# Side-chain swaps in a minibinder against the 3-isopropylmalate dehydratase small subunit

The target was the small subunit of an archaeal 3-isopropylmalate dehydratase.

Target sequence: MKITGISVKLGDHINTDLIISGKHKYRTQVISELTKYVFEDLDPKLKDRLAVGSVIVAGKNFGCGSSREQAPRVLKAAGVKAIVAESFARIFFRNSVNVGLPTIVASSEYIRKVRDGDSLTIDLTEGRLFDTELGVDTKISPYPKFILDIINVGGIAEYYKKFNAFPWDVKSI

Starting binder sequence: SDDIAELLEMARDSDESAEAVFEEWIQEQSDRFSDFPDLDDESRIEYMENVVFYFFELWQELPEFREEQ

In silico complex, binder last:
């Protein structure tokens, strides 16, 4: 599985309130309506950059702070194809897996090299991350096949609803 | 709760892939549902979400595991 997107470079400690402010949970629960407010307190123009098909590139502890179960759903709906970071907050990482949003750990050295607006290609099958403008790639942890199958459907619950089975229950002929 | 971590470490000492270890282990966890035929689909999904998250968390912490195969 290969993902291509335009890098949107952010910093460290991008917390869930920066992704989607808690004040909006009292106004609407509709994910497509929440995408209008993504990153509004950080930079209200970021939503337009995300919408072109983006890869977020960030530093430490992406998704930290209070648990916002909607945060990875809003990012995915806003046009984020994957997130590359030095590290992720544990709860955000779990919520992203559950909705089929790829979360990729890369070295601080590589992340410093990636420029804002670069075109990135991520090969989740082979475990490669490539910046086409720099001509520089790095090794990343490949995803197991059953995780790739879950991502392709949009999450574990979506997989089960579609196939009435889990990926490991479906055998190749 | 740590049995999948033990299975992954044993796979490092053999030619068995981490995916094969997970597929075997996850099938055993899924087969437990035959002992509880009245569980609804939501409960089954929630259980497996937690199992998959636990495995994938360990997978991310042991990136070289797949390279040793």
């Amino acid at each position: 599985m290969k993902i291509t997107g335009i890098s949107v470079k952010l910093g460290d400690h991008i917390n869930t309130d920066l992704i989607i402010s808690g004040k909006h949970k009292y106004r609407t629960q509709v994910i497509s309506e929440l995408t209008k407010y993504v990153f509004e307190d950080l930079d209200p123009k970021l939503k337009d950059r995300l919408a072109v098909g983006s890869v977020i590139v960030a530093g430490k502890n992406f998704g930290c702070g209070s648990s916002r179960e909607q945060a990875p759903r809003v990012l995915k709906a806003a046009g984020v194809k994957a997130i590359v970071a030095e590290s992720f907050a544990r709860i955000f990482f779990r919520n992203s897996v559950n909705v089929g949003l790829p979360t990729i750990v890369a070295s601080s050295e590589y992340i410093r090299k990636v420029r804002d607006g670069d075109s990135l290609t991520i090969d989740l099958t082979e475990g490669r991350l490539f910046d086409t403008e720099l001509g520089v790639d790095t090794k990343i942890s490949p995803y197991p096949k059953f995780i790739l199958d879950i991502i392709n459907v949009g999450g574990i619950a979506e997989y089960y609803k579609k196939f009435n089975a889990f990926p490991w229950d479906v055998k190749s002929i | 709760s740590d049995d999948i971590a033990e299975l992954l470490e044993m796979a490092r000492d053999s030619d068995e892939s981490a995916e094969a270890v997970f597929e075997e282990w996850i099938q055993e966890q899924s087969d437990r549902f035959s002992d509880f035929p009245d569980l609804d689909d939501e409960s089954r999904i929630e259980y497996m979400e937690n199992v998959v998250f636990y495995f994938f968390e360990l997978w991310q912490e042991l990136p070289e595991f797949r390279e040793e195969q």

All structures and binding effects here were predicted by computation, and none was measured.

## D41Y/I45R/F56H

In the starting binder, the first baseline, D41 hydrogen-bonded to target Y160, and I45 lay against target A157, Y160 and F166. Farther along helix 3, F56 nestled among target F93, V97, Y143 and I147.

With D41Y/I45R/F56H, predicted binding came out far weaker, and the swaps were dropped. No reliable bound arrangement emerged. Making two hydrophobic contact residues polar was a plausible cause.

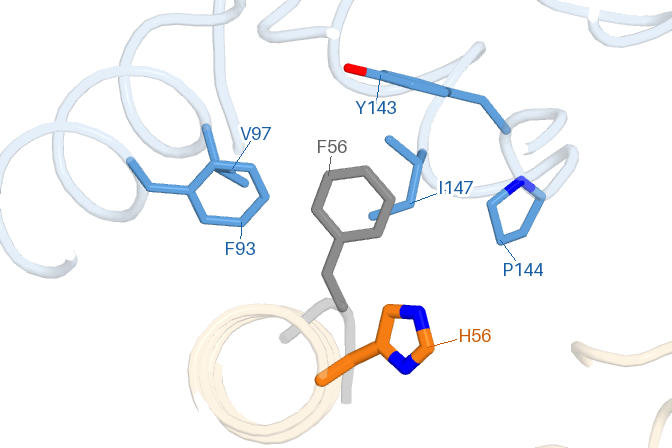
F56H overlaid on the earlier pose, with the old side chain gray, the new one orange, and target F93, V97, Y143 and I147 blue. Throughout, dashed lines are the polar contacts of just the one model drawn; some don't hold up in repeat predictions, and the text doesn't count them.

## I45M/E49D/F56M

This variant also changed binder I45 and F56, along with E49, which touched target N98 and I156.

Modelled binding suffered greatly, so the baseline stood. The binder could not be placed with confidence. Both methionines were hydrophobic, which suggested that shape mattered too, or that the shorter D49 was costly.

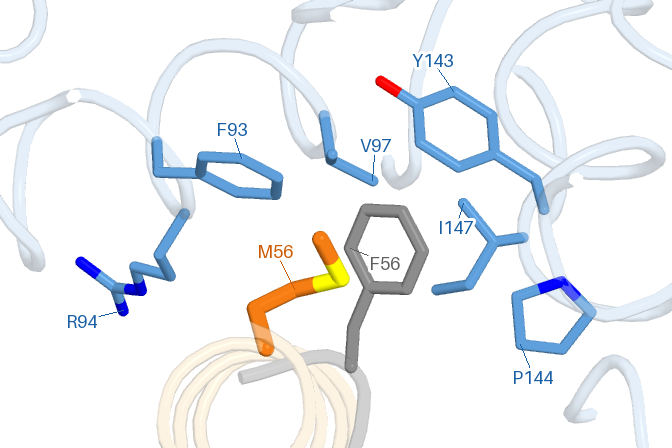
F56M among target F93, V97, Y143 and I147.

## I26M/V52T

Binder I26, in helix 2, rested on target W168, while V52, in helix 3, touched target I156 and W168.

Once I26M/V52T was introduced, the predicted interaction strengthened, and this became the baseline. M26 kept its contact and added a backbone hydrogen bond to target W168, and T52 met target F146 and I156. The binder shifted: its S30 and F33 gained contacts while E19 and F22 lost theirs. The benefit may have come from this reseating as a whole.

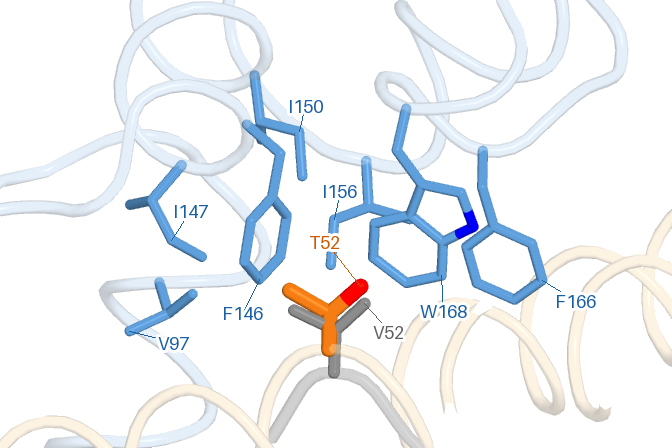
V52T near target F146, I156 and W168.

## Q27A/E57R

Binder Q27, in helix 2, had no lasting contact, whereas E57, in helix 3, formed a salt bridge with target R90.

Carrying Q27A/E57R, the modelled complex appeared far less stable and was set aside. Its geometry was uncertain, but the charge reversal probably turned attraction to target R90 into repulsion.

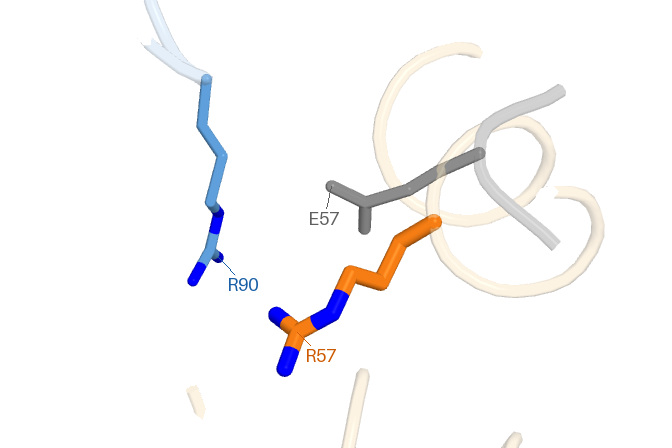
E57R beside target R90.

## S30A/E46R/N50D

In helix 2, binder S30 hydrogen-bonded to target W168 and D169. In helix 3, N50 hydrogen-bonded to target R94, and E46 had no regular partner.

With S30A/E46R/N50D, computed binding came out stronger, and all three swaps were kept. D50 formed a salt bridge with target R94, A30 only grazed target D169, and R46 stayed unengaged. Binder M26 and M48 gained packing, although M26 lost its hydrogen bond and F33 lost contacts. The new charge pair was a likely contributor, but it was never tested alone.

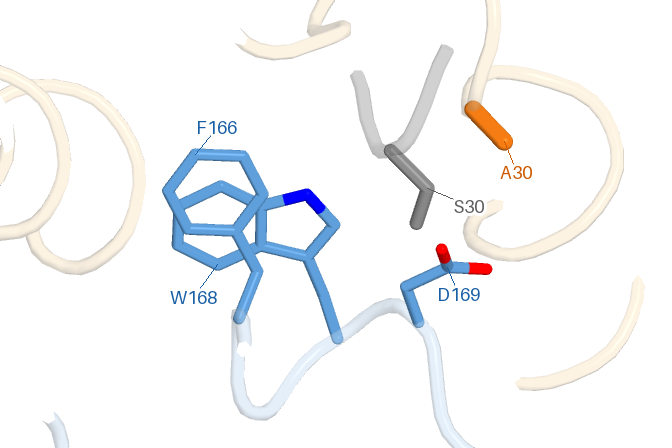
S30A near target F166, W168 and D169.

## V51P/T52L

Within helix 3, binder V51 leaned on target W168, and T52 on target F146 and I156.

Predicted binding suffered badly under V51P/T52L, which was discarded. No dependable pose was found. Proline lacks the backbone NH that a helix uses for hydrogen bonding and may have distorted this one, while the larger leucine may have crowded the interface.

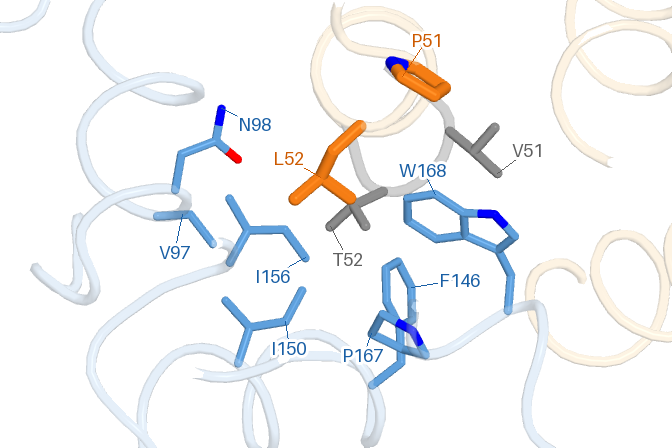
V51P/T52L with target F146, I156 and W168.

## I45L/F53I/P63Q

Along helix 3, binder I45 touched target A157 and Y160, F53 lay against target R90, F93 and R94, and P63 made no consistent contact.

Once I45L/F53I/P63Q was introduced, the modelled interaction strengthened, giving a new baseline. L45 met target I156 and A157, I53 met target R94 and V97, and Q63 reached target P142. The aliphatic side chains may have fitted better, and removing proline may have steadied the helix, but the effects could not be separated.

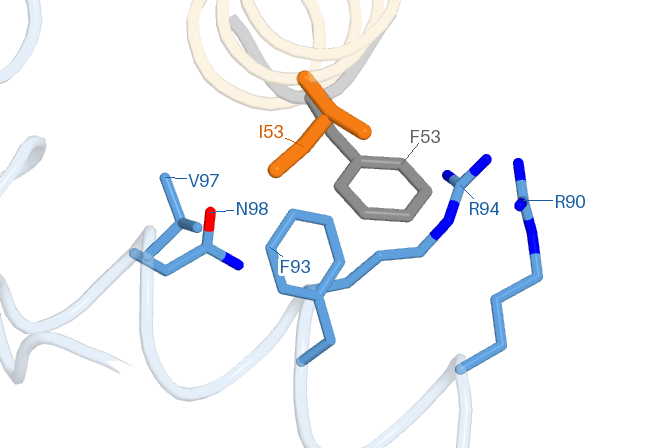
F53I among target R90, F93, R94 and V97.

## E19Q/P37R

Binder E19, in helix 2, only brushed target K145, and loop residue P37 had no hold on the target.

Carrying E19Q/P37R, the predicted complex appeared more stable, and both swaps went forward. Q19 settled against target P144 and K145 and hydrogen-bonded to the latter's backbone. R37 hydrogen-bonded to both the backbone and side chain of target N164, and binder D35 gained packing against target Y160. These polar groups plausibly secured the edges of the hydrophobic interface.

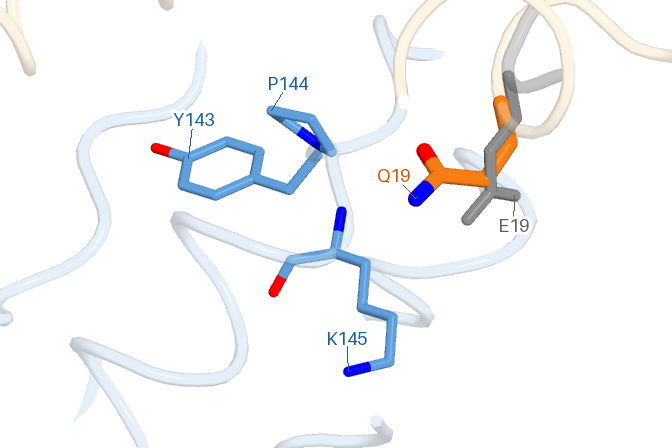
E19Q beside target Y143, P144 and K145.

## F33Y/E67K

Binder loop residue F33 held target W168 through packing and a backbone hydrogen bond. E67, late in helix 3, had no persistent contact.

Computed binding was essentially unaffected by F33Y/E67K, so the baseline stayed. Y33 preserved both interactions, presumably because neither depended on the ring's tip, and K67 found no partner. Binder D35 and R37 lost some contacts at no evident cost.

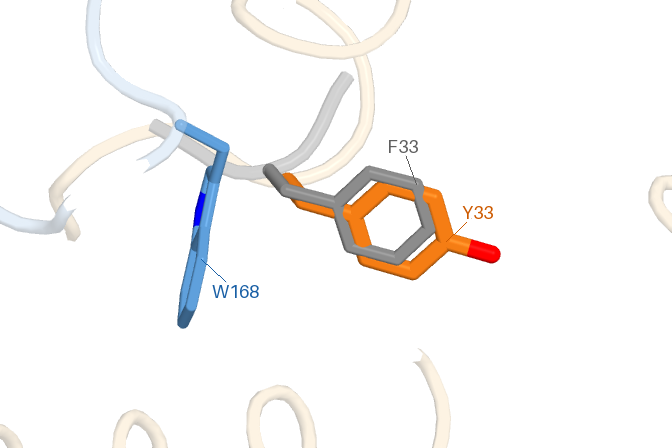
F33Y beside target W168.

## E23Q/F56Q

Binder E23, in helix 2, skimmed target K145 and F146, while F56 sat among target F93, V97, Y143, P144 and I147.

With E23Q/F56Q, predicted binding came out far weaker, and the pair was rejected. Q23 still skimmed target K145, but Q56 retained only target F93. A polar amide was probably a poor substitute for a phenyl ring in this hydrophobic pocket, though the other swap may have contributed.

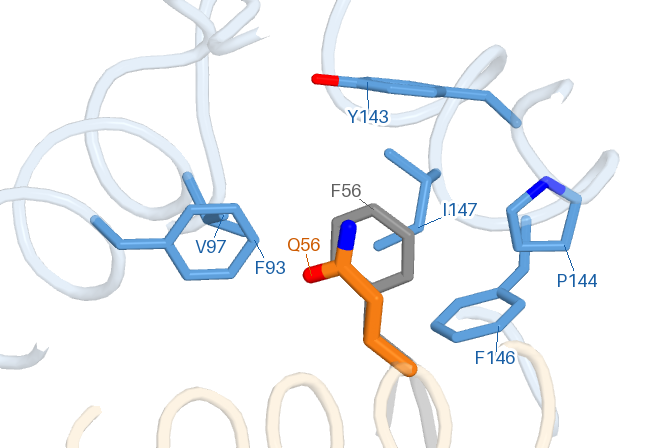
F56Q among target F93, V97, Y143, P144 and I147.

## F56H/Q63E

Here the pocket residue F56 changed together with binder Q63, which rested on target P142.

Modelled binding suffered heavily, leaving the baseline in place. E63 kept its contact. H56 touched target F93, Y143 and I147 but missed V97 and P144. Aromaticity alone seemed insufficient, as histidine is smaller and more polar than phenylalanine, although the added charge at 63 could also have mattered.

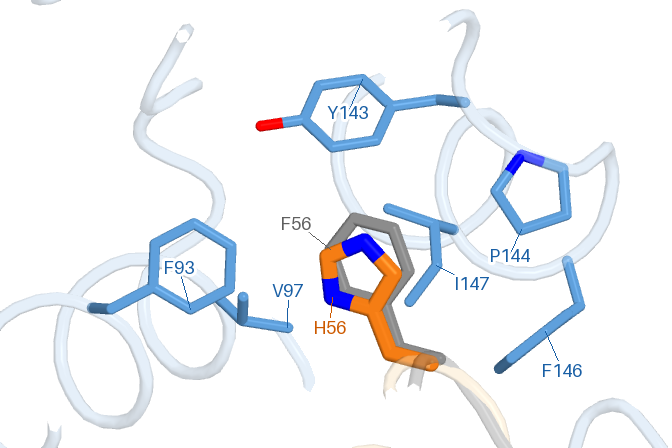
F56H among target F93, V97, Y143, P144 and I147.

## Q19W/F55I

Binder Q19 touched target P144 and hydrogen-bonded to the backbone of target K145. F55, in helix 3, lay against target F146 and W168.

Once Q19W/F55I was introduced, the computed interaction weakened sharply, and neither swap was kept. There was no trustworthy pose to inspect. Tryptophan may have been too bulky to replace the amide, and isoleucine too short to span the two target rings.

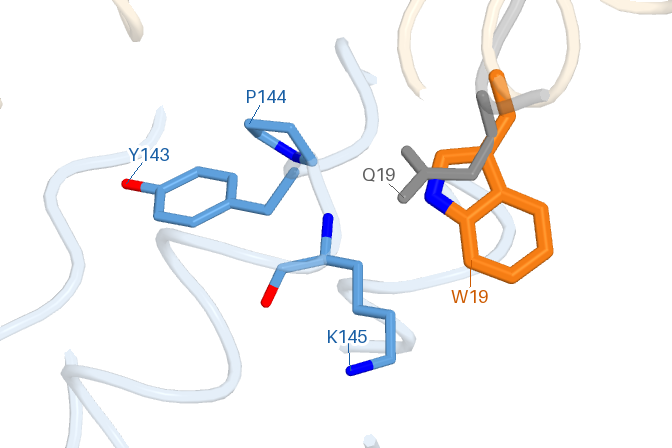
Q19W overlaid on the earlier pose, near target Y143, P144 and K145.

## I4L/T52V/F56D

Binder I4, in helix 1, had no stable target contact. T52 touched target I156, and F56 occupied its hydrophobic pocket.

Carrying I4L/T52V/F56D, the modelled complex appeared far less stable and was abandoned. The binder found no convincing placement. Since V52 had been compatible with the starting pose, the likeliest cause was the cost of burying the charge of D56.

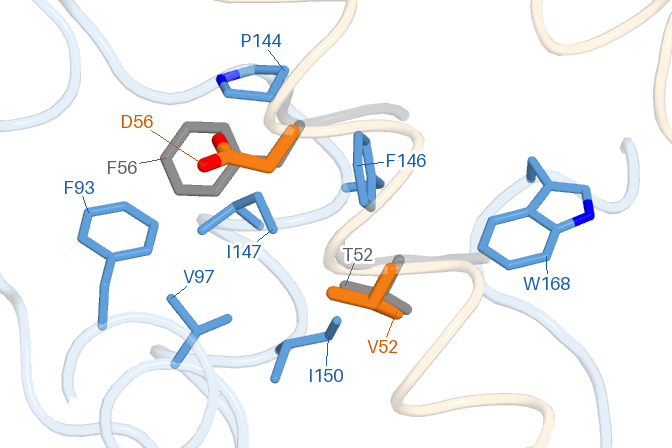
T52V/F56D with target F93, V97, F146, I147 and W168.

## A30F/R44V/W59E

Binder A30 lightly touched target W168 and D169. In helix 3, R44 packed against and hydrogen-bonded to target Y160, while W59 covered target P142, Y143 and P144 and hydrogen-bonded to the P142 backbone.

With A30F/R44V/W59E, predicted binding came out far weaker, and the baseline remained. The pose was unresolved. Glutamate offered neither the broad ring nor the NH donor of tryptophan, a probable liability, and F30 may have lacked room.

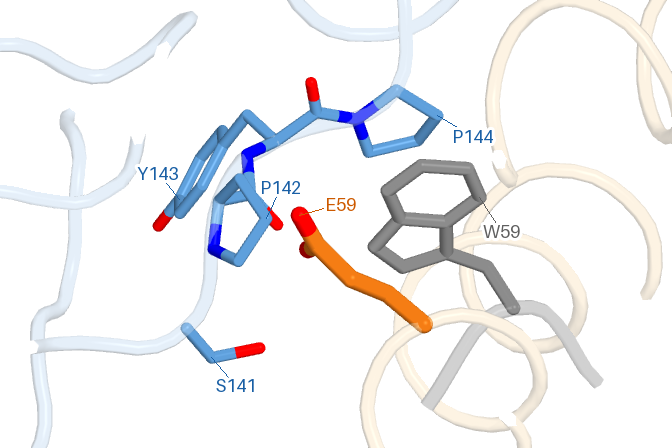
W59E overlaid on the earlier pose, near target P142, Y143 and P144.

## Q19F/D35Y

Binder Q19 engaged target P144 and K145, while loop residue D35 hydrogen-bonded to target Y160 and also touched target F166.

Computed binding suffered with Q19F/D35Y, which was not retained. F19 touched only target P142, Y35 had no lasting partner, and binder R37 lost its hydrogen bonds to target N164. The rings apparently failed to repay the loss of these polar links.

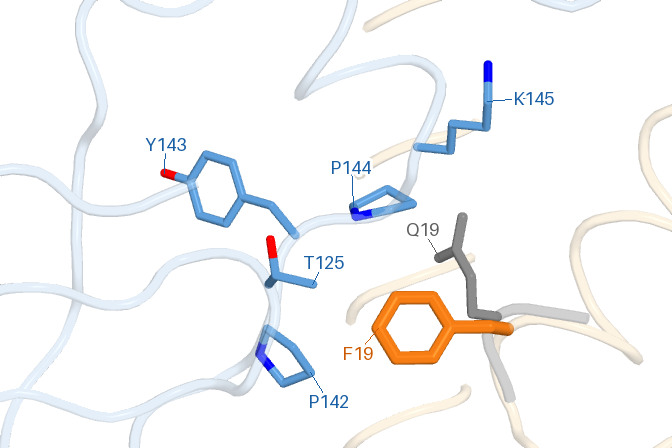
Q19F near target P142, P144 and K145.

## F22Y/A30E/S34D

In helix 2, binder F22 pressed against target F146, and A30 grazed target W168 and D169. Binder loop residue S34 just reached target F166.

Once F22Y/A30E/S34D was introduced, the predicted interaction weakened greatly, and the swaps were dropped. No pose was reliable. The new carboxylates may have been repelled by target D169, or the hydroxyl of Y22 may have been awkward to bury.

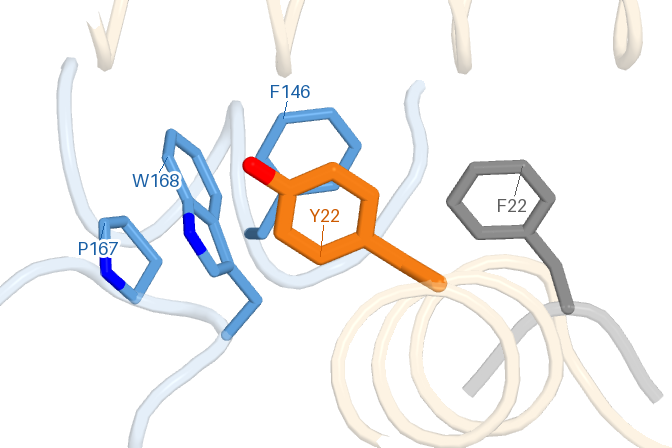
F22Y overlaid on the earlier pose, near target F146, P167 and W168.

## R44V/E57D

Binder R44 lay against target Y160 and hydrogen-bonded to it, and E57 paired with target R90.

Carrying R44V/E57D, the modelled complex appeared about as stable as the baseline, which was retained. V44 kept the packing without the hydrogen bond, and D57 kept the salt bridge, suggesting that charge mattered more than length there. A new salt bridge from binder E67 to target K139 may have helped offset losses at binder F33 and D35.

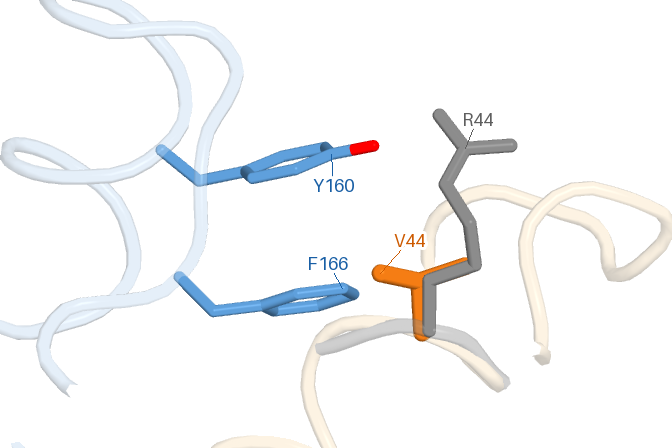
R44V beside target Y160 and F166.

## The final design and what the predictions favored

The best design combined E19Q/I26M/S30A/P37R/I45L/E46R/N50D/V52T/F53I/P63Q. It was predicted to bind far better than the starting binder, with a confidently modelled interface.

Final binder sequence: SDDIAELLEMARDSDESAQAVFEEWMQEQADRFSDFRDLDDESRLRYMEDVTIYFFELWQELQEFREEQ

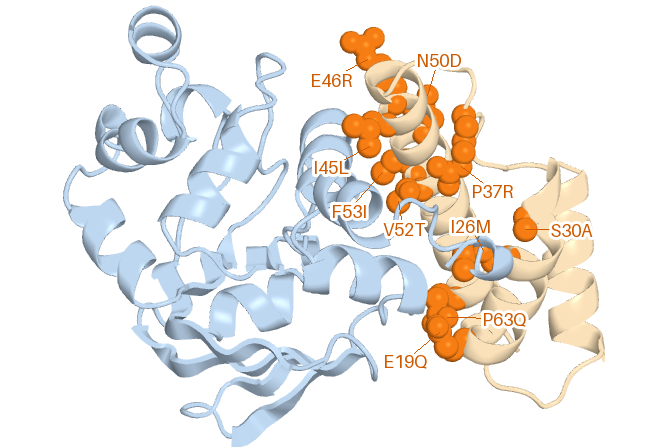
The final complex, with the target pale blue, the binder pale orange, and side chains that differ from the start as orange spheres.

The predictions favored a hydrophobic face on binder helix 3, with F56 in the pocket around target F93, V97 and I147, F55 against target F146 and W168, and W59 along target P142 to P144. Every variant replacing F56 fared far worse, although each carried other swaps. Binder L45, M48, T52 and I53 extended this face with nonaromatic side chains, while F22, M26 and F33 added cover for target F146 and W168.

Around that core, the predictions favored acidic residues at binder positions 50 and 57, opposite target R94 and R90, and hydrogen-bonding side chains at 19 and 37, near target K145 and N164. They tolerated tyrosine at binder position 33, valine at 44 and aspartate at 57. They disfavored variants that put smaller or polar residues in place of the core aromatics, proline in the middle of helix 3, rings at 19, a positive charge opposite target R90, or added acids near target D169.